Nanobody design against a Micromonospora anti-sigma factor antagonist

The target is an anti-sigma factor antagonist from Micromonospora: MSVVGDRFVSMEQRDDRLHMEITVADHAVEMRATGEVDIATVGAFRSALWAAPARPALRLDLSGVSLLSAAGVRALVAAHLRVRARGGELVLLRPDPVVERVLRATGLHRVIPIVDPCSDRELVPC

The starting nanobody, numbered sequentially rather than by an antibody scheme: DVQLVESGGGLVQPGGSLRLSCAASESIAGIFFIAWYRQGPGEQRELVAVIYSDGGTEYADSVKGRFTISRDNAKNMVYLLMSNLRPEDTAVYYCNRTAGAPWGQGTQVTVSS

A model of the two together, with the target as the first chain:
Amino acid sequence: MSVVGDRFVSMEQRDDRLHMEITVADHAVEMRATGEVDIATVGAFRSALWAAPARPALRLDLSGVSLLSAAGVRALVAAHLRVRARGGELVLLRPDPVVERVLRATGLHRVIPIVDPCSDRELVPC
Amino acid sequence: DVQLVESGGGLVQPGGSLRLSCAASESIAGIFFIAWYRQGPGEQRELVAVIYSDGGTEYADSVKGRFTISRDNAKNMVYLLMSNLRPEDTAVYYCNRTAGAPWGQGTQVTVSS
Repeated sequence: MSVVGDRFVSMEQRDDRLHMEITVADHAVEMRATGEVDIATVGAFRSALWAAPARPALRLDLSGVSLLSAAGVRALVAAHLRVRARGGELVLLRPDPVVERVLRATGLHRVIPIVDPCSDRELVPC
Repeated sequence: DVQLVESGGGLVQPGGSLRLSCAASESIAGIFFIAWYRQGPGEQRELVAVIYSDGGTEYADSVKGRFTISRDNAKNMVYLLMSNLRPEDTAVYYCNRTAGAPWGQGTQVTVSS
């Protein structure tokens, strides 16, 4: 038994309202967010976005996000501004309709690219 | 289109202070965020500070505790108060609302002994 090692602990269960997955490749950082982004979880959301190493693209998959609070929108703004100022591009992938409505109401859809591939919108293959 | 014009730069000694101004051509009351950036010699442009319409702020780690962003909606102004300036703060400073073109002329800040 390792006293200093983490036991298996479902931190995602305690914070099951948000889980972040990150994969770093040469030309892109791929991120997936799952759960809710609100005042209680936005710290983890922001930290993951800021920790992303510089790459030409930062791709954030929002398909698992059911709630995006005003604090979450601010985290996206700051990430976008940081990445764009360095010559990169933040891209938002597959936001749920509820989240997409928030992005539209705040105007971020005109600032941050949102990608929803054609095949995902068709009931049959494009 | 809201045009943003930077001013207030200058030559200052290390440890000194400057206040930069960002004058907007239209009301800023409805603008969700405005930010300051800087670009040092041979460097990429970096985000310095963001101010949101509700008064919330965000800062780069390199300037936290030394810089303060603020806005005055009545005057259509955004300010960057820079204190305890260091040589590495030498840059052209820009304000911008989209992090994209067009960029203003910027205002030069030079910190030199």

Every structure and every effect on binding described here comes from computation, not from experiment.

For the binder replacements Phe32→Tyr in CDR1 and Ala99→Val in CDR3, the model expects binding to fall sharply. In the starting design, Phe32 rests against target Val73 and Leu108, while Ala99 meets target Leu81 and Arg84 and hydrogen-bonds to the latter through its backbone. The mutant cannot be placed reliably, so neither the added hydroxyl nor the added bulk can be singled out. The starting sequence remains the working design.

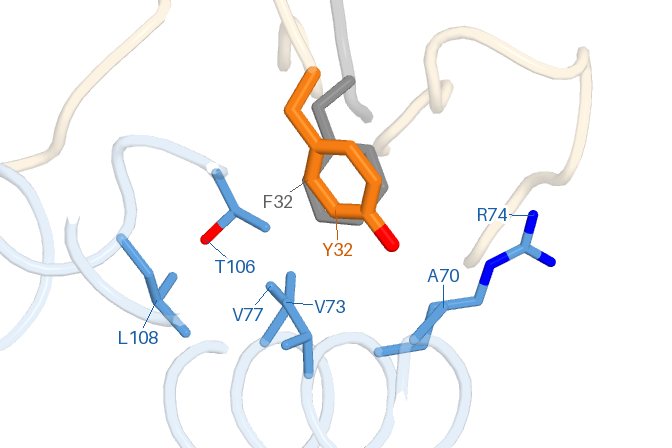
Phe32→Tyr near target Val73, Val77 and Leu108, with the old side chain gray, the new one orange and target residues blue. In every panel, a dashed line is a polar contact in that particular model; a bond that most other predictions lack is treated as absent in the text.

For Tyr52→Val with Asp54→Ser in CDR2, the predicted effect on binding is neutral. Val52 still lies against target Arg74 and Val77, but lacks the tyrosine's hydrogen bond to the Arg74 backbone. Ser54 gives up a salt bridge to Arg74, and binder Tyr37 leaves target Leu81. Binder Glu58 gains its own salt bridge to Arg74, which may compensate. Neither replacement is kept.

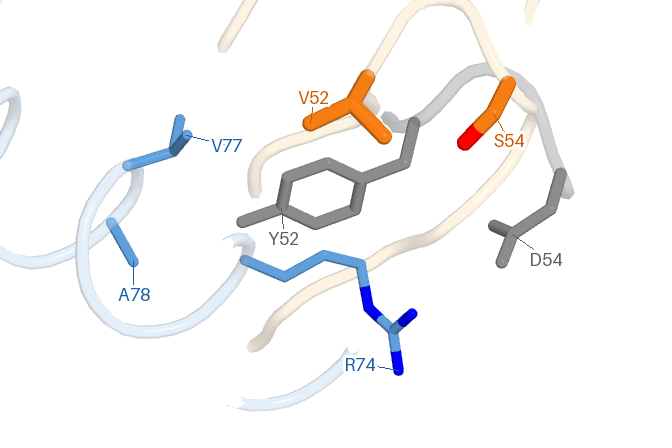
Tyr52→Val and Asp54→Ser beside target Arg74, Val77 and Ala78.

With Asp54→Tyr alone, modelled binding appears greatly diminished, and the mutant is dropped. A bulky ring replaces the carboxylate that pairs with target Arg74, and no dependable complex emerges. Since serine is tolerated here in the previous pair, the ring's size may matter more than the lost charge.

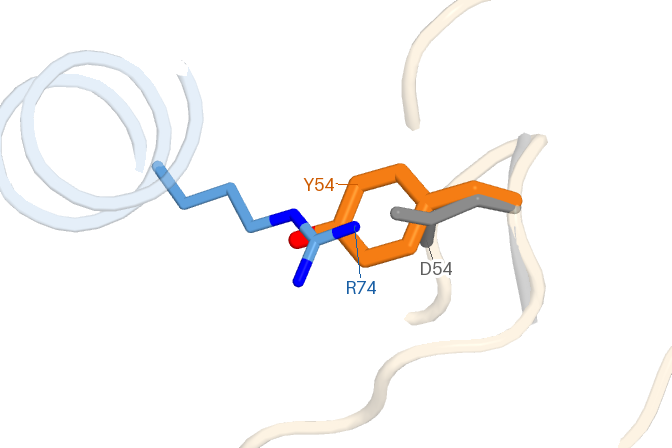
Asp54→Tyr, laid onto the earlier design's pose, beside target Arg74.

Introducing Phe32→Met greatly raises the binder's predicted affinity. Where the ring sits against target Val73 and Leu108, methionine only grazes target Thr106 and Leu108, and binder Tyr37 loses contact with target Leu81. These lighter contacts do not explain the gain, though a flexible chain may be easier to accommodate than a rigid ring. Met32 enters the working design.

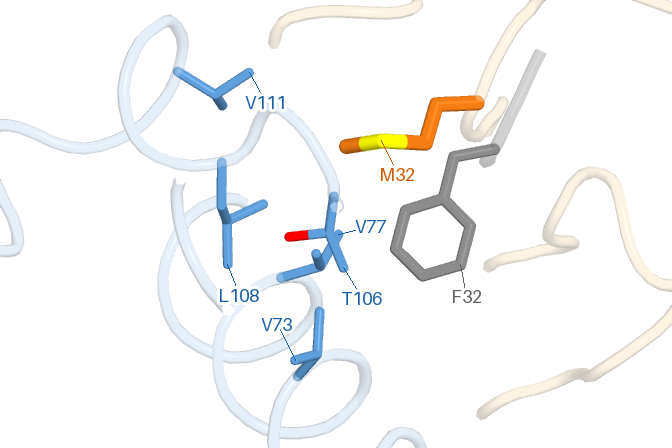
Phe32→Met near target Val73, Thr106 and Leu108.

Modelling suggests that with Tyr52→Arg and Tyr59→His in CDR2, the binder loses much of its affinity. Tyr59 only brushes target Trp50, whereas Tyr52 lies along target Arg74 and Val77, where another arginine could be repelled. The mutant's position on the target is too uncertain to confirm this, and both replacements are discarded.

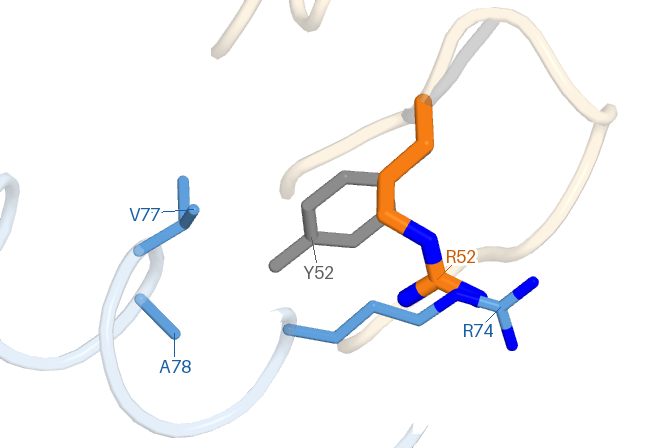
Tyr52→Arg, laid onto the earlier design's pose, with target Arg74, Val77 and Ala78.

The prediction for Phe33→Lys in CDR1 with Gly56→Ser in CDR2 is much poorer binding. Phe33 covers target Val77, Leu81 and Val111, while Gly56 just reaches target Arg74. No reliable arrangement is found for the mutant, but a charge on that hydrophobic patch is a plausible cost. The working design is unchanged.

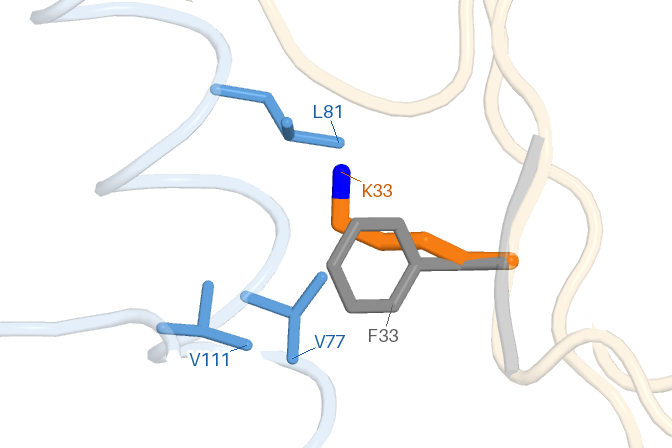
Phe33→Lys, laid onto the earlier design's pose, with target Val77, Leu81 and Val111.

For Phe33→His alone, the model expects binding to fall steeply, and it cannot settle on a bound position. Histidine keeps a ring but is smaller and more polar. This suggests that target Val77, Leu81 and Val111 need a hydrophobic partner, and that aromaticity alone is not enough. Phe33 stays.

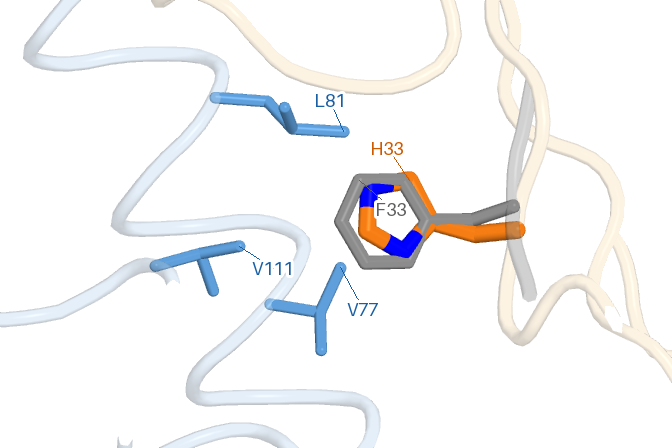
Phe33→His with target Val77, Leu81 and Val111.

For Gly56→Gln with Glu58→Asp in CDR2, the computed effect on binding is favorable. Gln56 lays a side chain against target Arg74, which glycine scarcely reaches. The shorter Asp58 keeps the salt bridge to target Arg46 but gives up the glutamate's packing against that residue and target Ala78. The added Arg74 contact may outweigh this loss, although neither replacement is tested alone. Both join the working design.

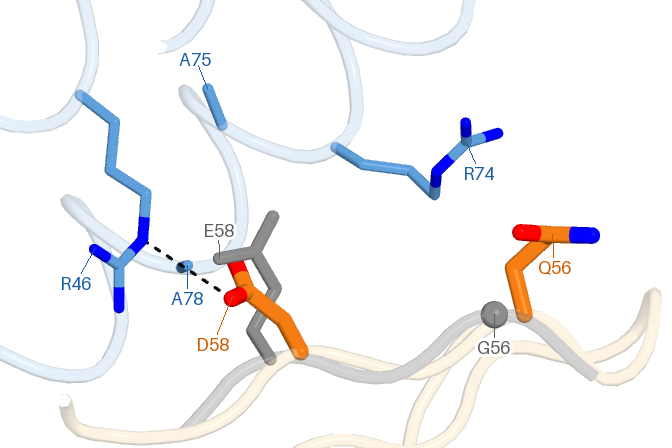
Gly56→Gln and Glu58→Asp with target Arg46, Arg74 and Ala78.

With Arg97→Lys and Ala99→Gln in CDR3, predicted binding appears much diminished. Lys97 loses the arginine's faint contact with target Leu81. Ala99 nestles among target Leu81, Arg84 and Ala85, whereas Gln99 meets target His80 instead, and the backbone hydrogen bond from binder Thr98 to Arg84 disappears. The longer side chain may keep the loop from seating against the target helix. The pair is dropped.

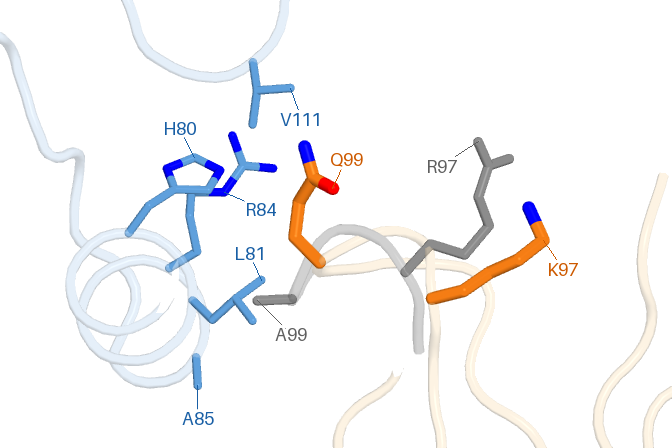
Arg97→Lys and Ala99→Gln near target His80, Leu81, Arg84 and Ala85.

Introducing Tyr52→Lys greatly lowers predicted affinity and leaves the binder without a trustworthy placement. Tyrosine offers target Arg74 and Val77 a broad, uncharged face, while lysine would bring a positive charge next to Arg74. Repulsion would fit both this result and the earlier Arg52 mutant. Lysine is not adopted.

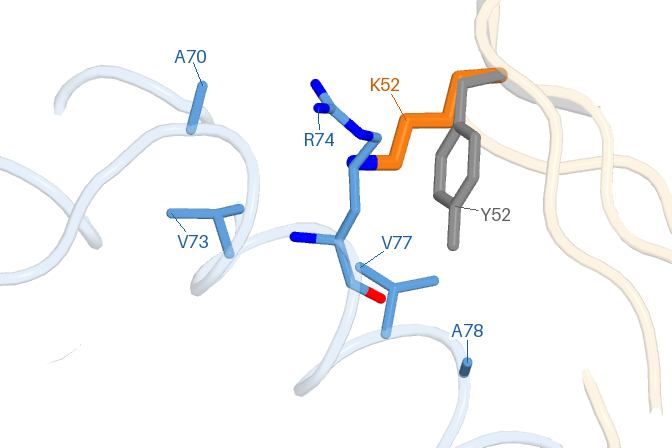
Tyr52→Lys, laid onto the earlier design's pose, near target Val73, Arg74 and Val77.

Modelling suggests that with Tyr59→Met, the binder retains about the same affinity. In the working design, residue 59 now hydrogen-bonds to target Arg46 through its backbone, and methionine does so too, which probably explains the indifference. Tyr59 is kept.

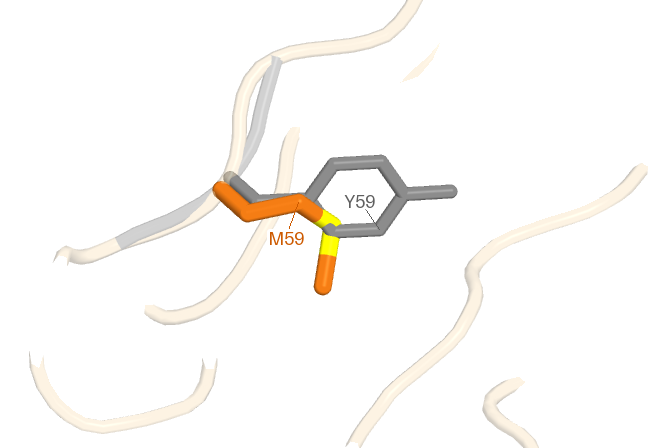
Tyr59→Met, with no target residue close enough to be drawn.

For Ala99→Pro with Gly100→Tyr in CDR3, the prediction is far poorer binding. Pro99 only skims target His80 and Arg84, in place of alanine's fit against target Leu81, Arg84 and Ala85. Tyr100 finds no lasting contact where glycine lightly meets Arg84, and binder Thr98 again loses its hydrogen bond. Adding proline and removing glycine both restrict the backbone, so either could reshape the loop. Neither is carried forward.

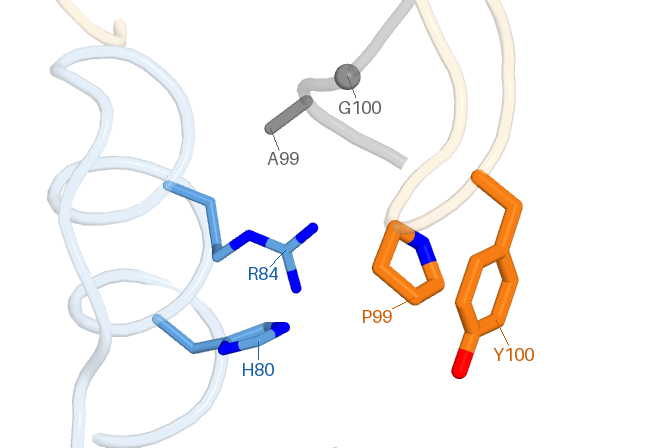
Ala99→Pro and Gly100→Tyr near target His80 and Arg84, with the old binder laid onto the new pose.

For Arg97→Trp, the model expects binding to fall a long way. Arg97 makes only slight contact with target Leu81, and tryptophan makes none that persists, but the neighbors change. Binder Ala99 gains a backbone hydrogen bond to target Arg84 and leaves target Ala85, while binder Thr98 loses its bond to Arg84. Arg97 may therefore help shape CDR3, and it stays.

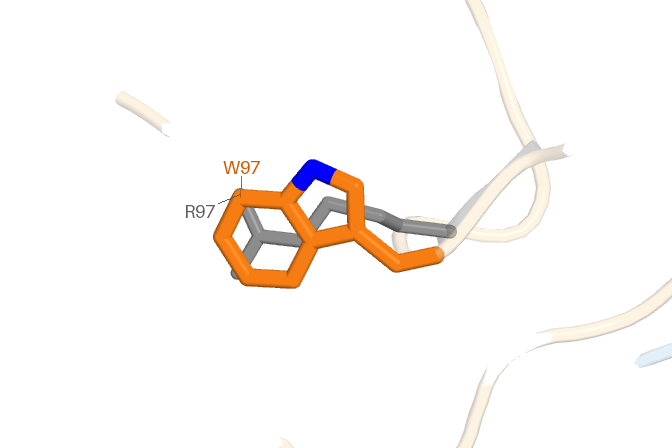
Arg97→Trp, with no target residue near enough to be shown.

For Tyr52→Trp with Gly100→Leu, the computed effect on binding is unfavorable. Trp52 still contacts target Arg74 and Val77 but loses the hydrogen bond to the Arg74 backbone, while Leu100 meets target Arg84 more fully than glycine does. The larger ring may fit less well, or CDR3 may miss glycine's flexibility; the contacts do not decide this. The mutant is set aside.

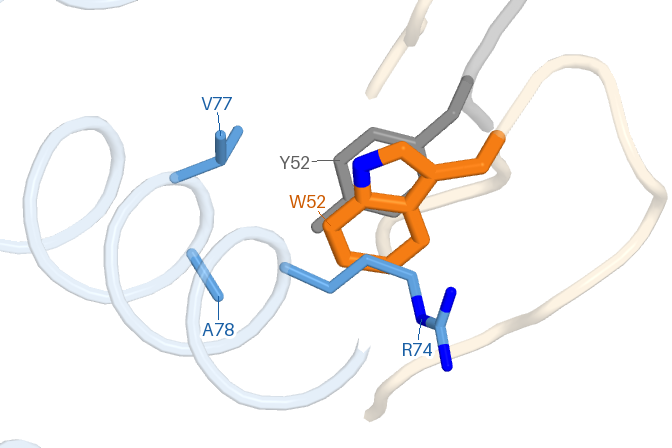
Tyr52→Trp beside target Arg74, Val77 and Ala78.

With Met32→Lys and Tyr52→Phe, modelled binding appears enhanced. Lys32 turns a glancing contact with target Thr106 into a hydrogen bond to its backbone, which suits an amine on a long, flexible chain. Phe52 stays against target Arg74 and Val77 without the tyrosine's hydrogen bond, suggesting that the hydroxyl is dispensable. The gain cannot be assigned to either replacement alone, and both enter the working design.

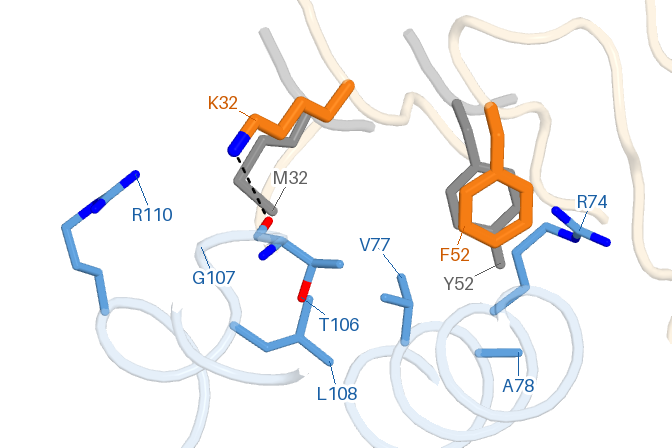
Met32→Lys and Tyr52→Phe with target Arg74, Val77, Thr106 and Leu108.

Introducing Asp58→Gly and Tyr59→Gln greatly lowers predicted affinity. Asp58 forms a salt bridge with target Arg46 and the Tyr59 backbone hydrogen-bonds to it, but neither new residue keeps a stable hold on the target. Loss of the acid is a likely cause, and glycine may also loosen the neighboring backbone. Both replacements are discarded.

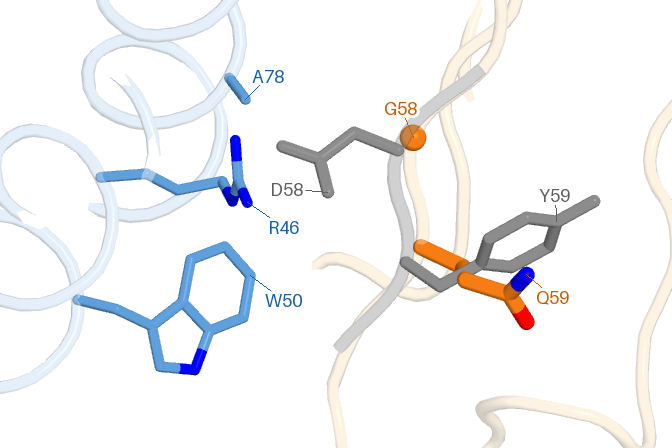
Asp58→Gly and Tyr59→Gln near target Arg46, Trp50 and Ala78.

Modelling suggests that with Lys32→Arg, the binder's affinity is about unchanged. Arginine keeps the hydrogen bond to the backbone of target Thr106 but brings its charge close to target Arg110, which may offset any benefit of the larger group. Lys32 is retained.

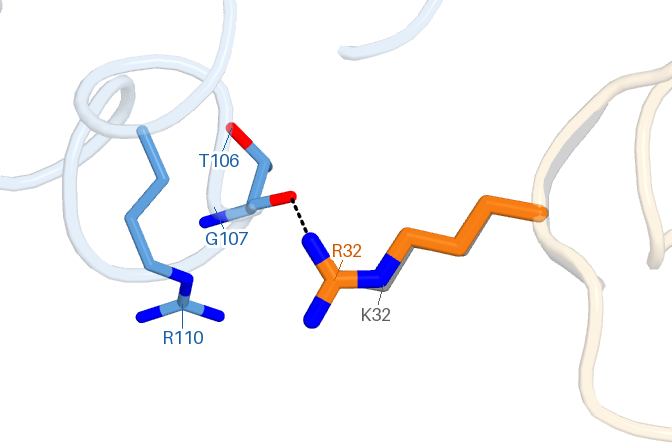
Lys32→Arg beside target Thr106, Gly107 and Arg110.

The best design overall carries Phe32→Lys, Tyr52→Phe, Gly56→Gln and Glu58→Asp. It has a confidently modelled interface and is predicted to bind far better than the starting nanobody.

Its sequence: DVQLVESGGGLVQPGGSLRLSCAASESIAGIKFIAWYRQGPGEQRELVAVIFSDGQTDYADSVKGRFTISRDNAKNMVYLLMSNLRPEDTAVYYCNRTAGAPWGQGTQVTVSS

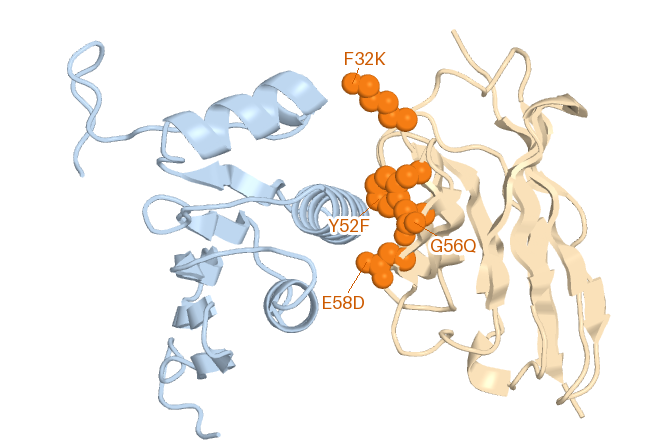
The final complex, with the target pale blue, the binder pale orange and side chains that differ from the start as orange spheres.

Against this target, the predictions favor a hydrophobic center with polar contacts around it. Binder Phe33, Leu47, Val50 and Phe52 cover the helical surface around target Val77 and Leu81. Position 33 appears to need a hydrophobic side chain, and position 52 an uncharged one no larger than tyrosine. Mutants with histidine or lysine at 33, or a positive charge at 52, fare very poorly. At binder position 32, flexible methionine, lysine or arginine is favored over an aromatic ring, and the latter two can hydrogen-bond to the backbone of target Thr106.

The predictions also favor giving the target's arginines partners. Target Arg46 pairs with an acid at binder position 58, along with binder Asp61 and the backbone of Tyr59. Target Arg74 is met by binder Asp54 and Gln56, and a bulky ring at 54 is best avoided. At target Arg84, the favored CDR3 keeps Arg97 and the small Ala99 and Gly100, with the Thr98 backbone hydrogen bond intact: every mutant seen to lose that bond is predicted to bind far worse.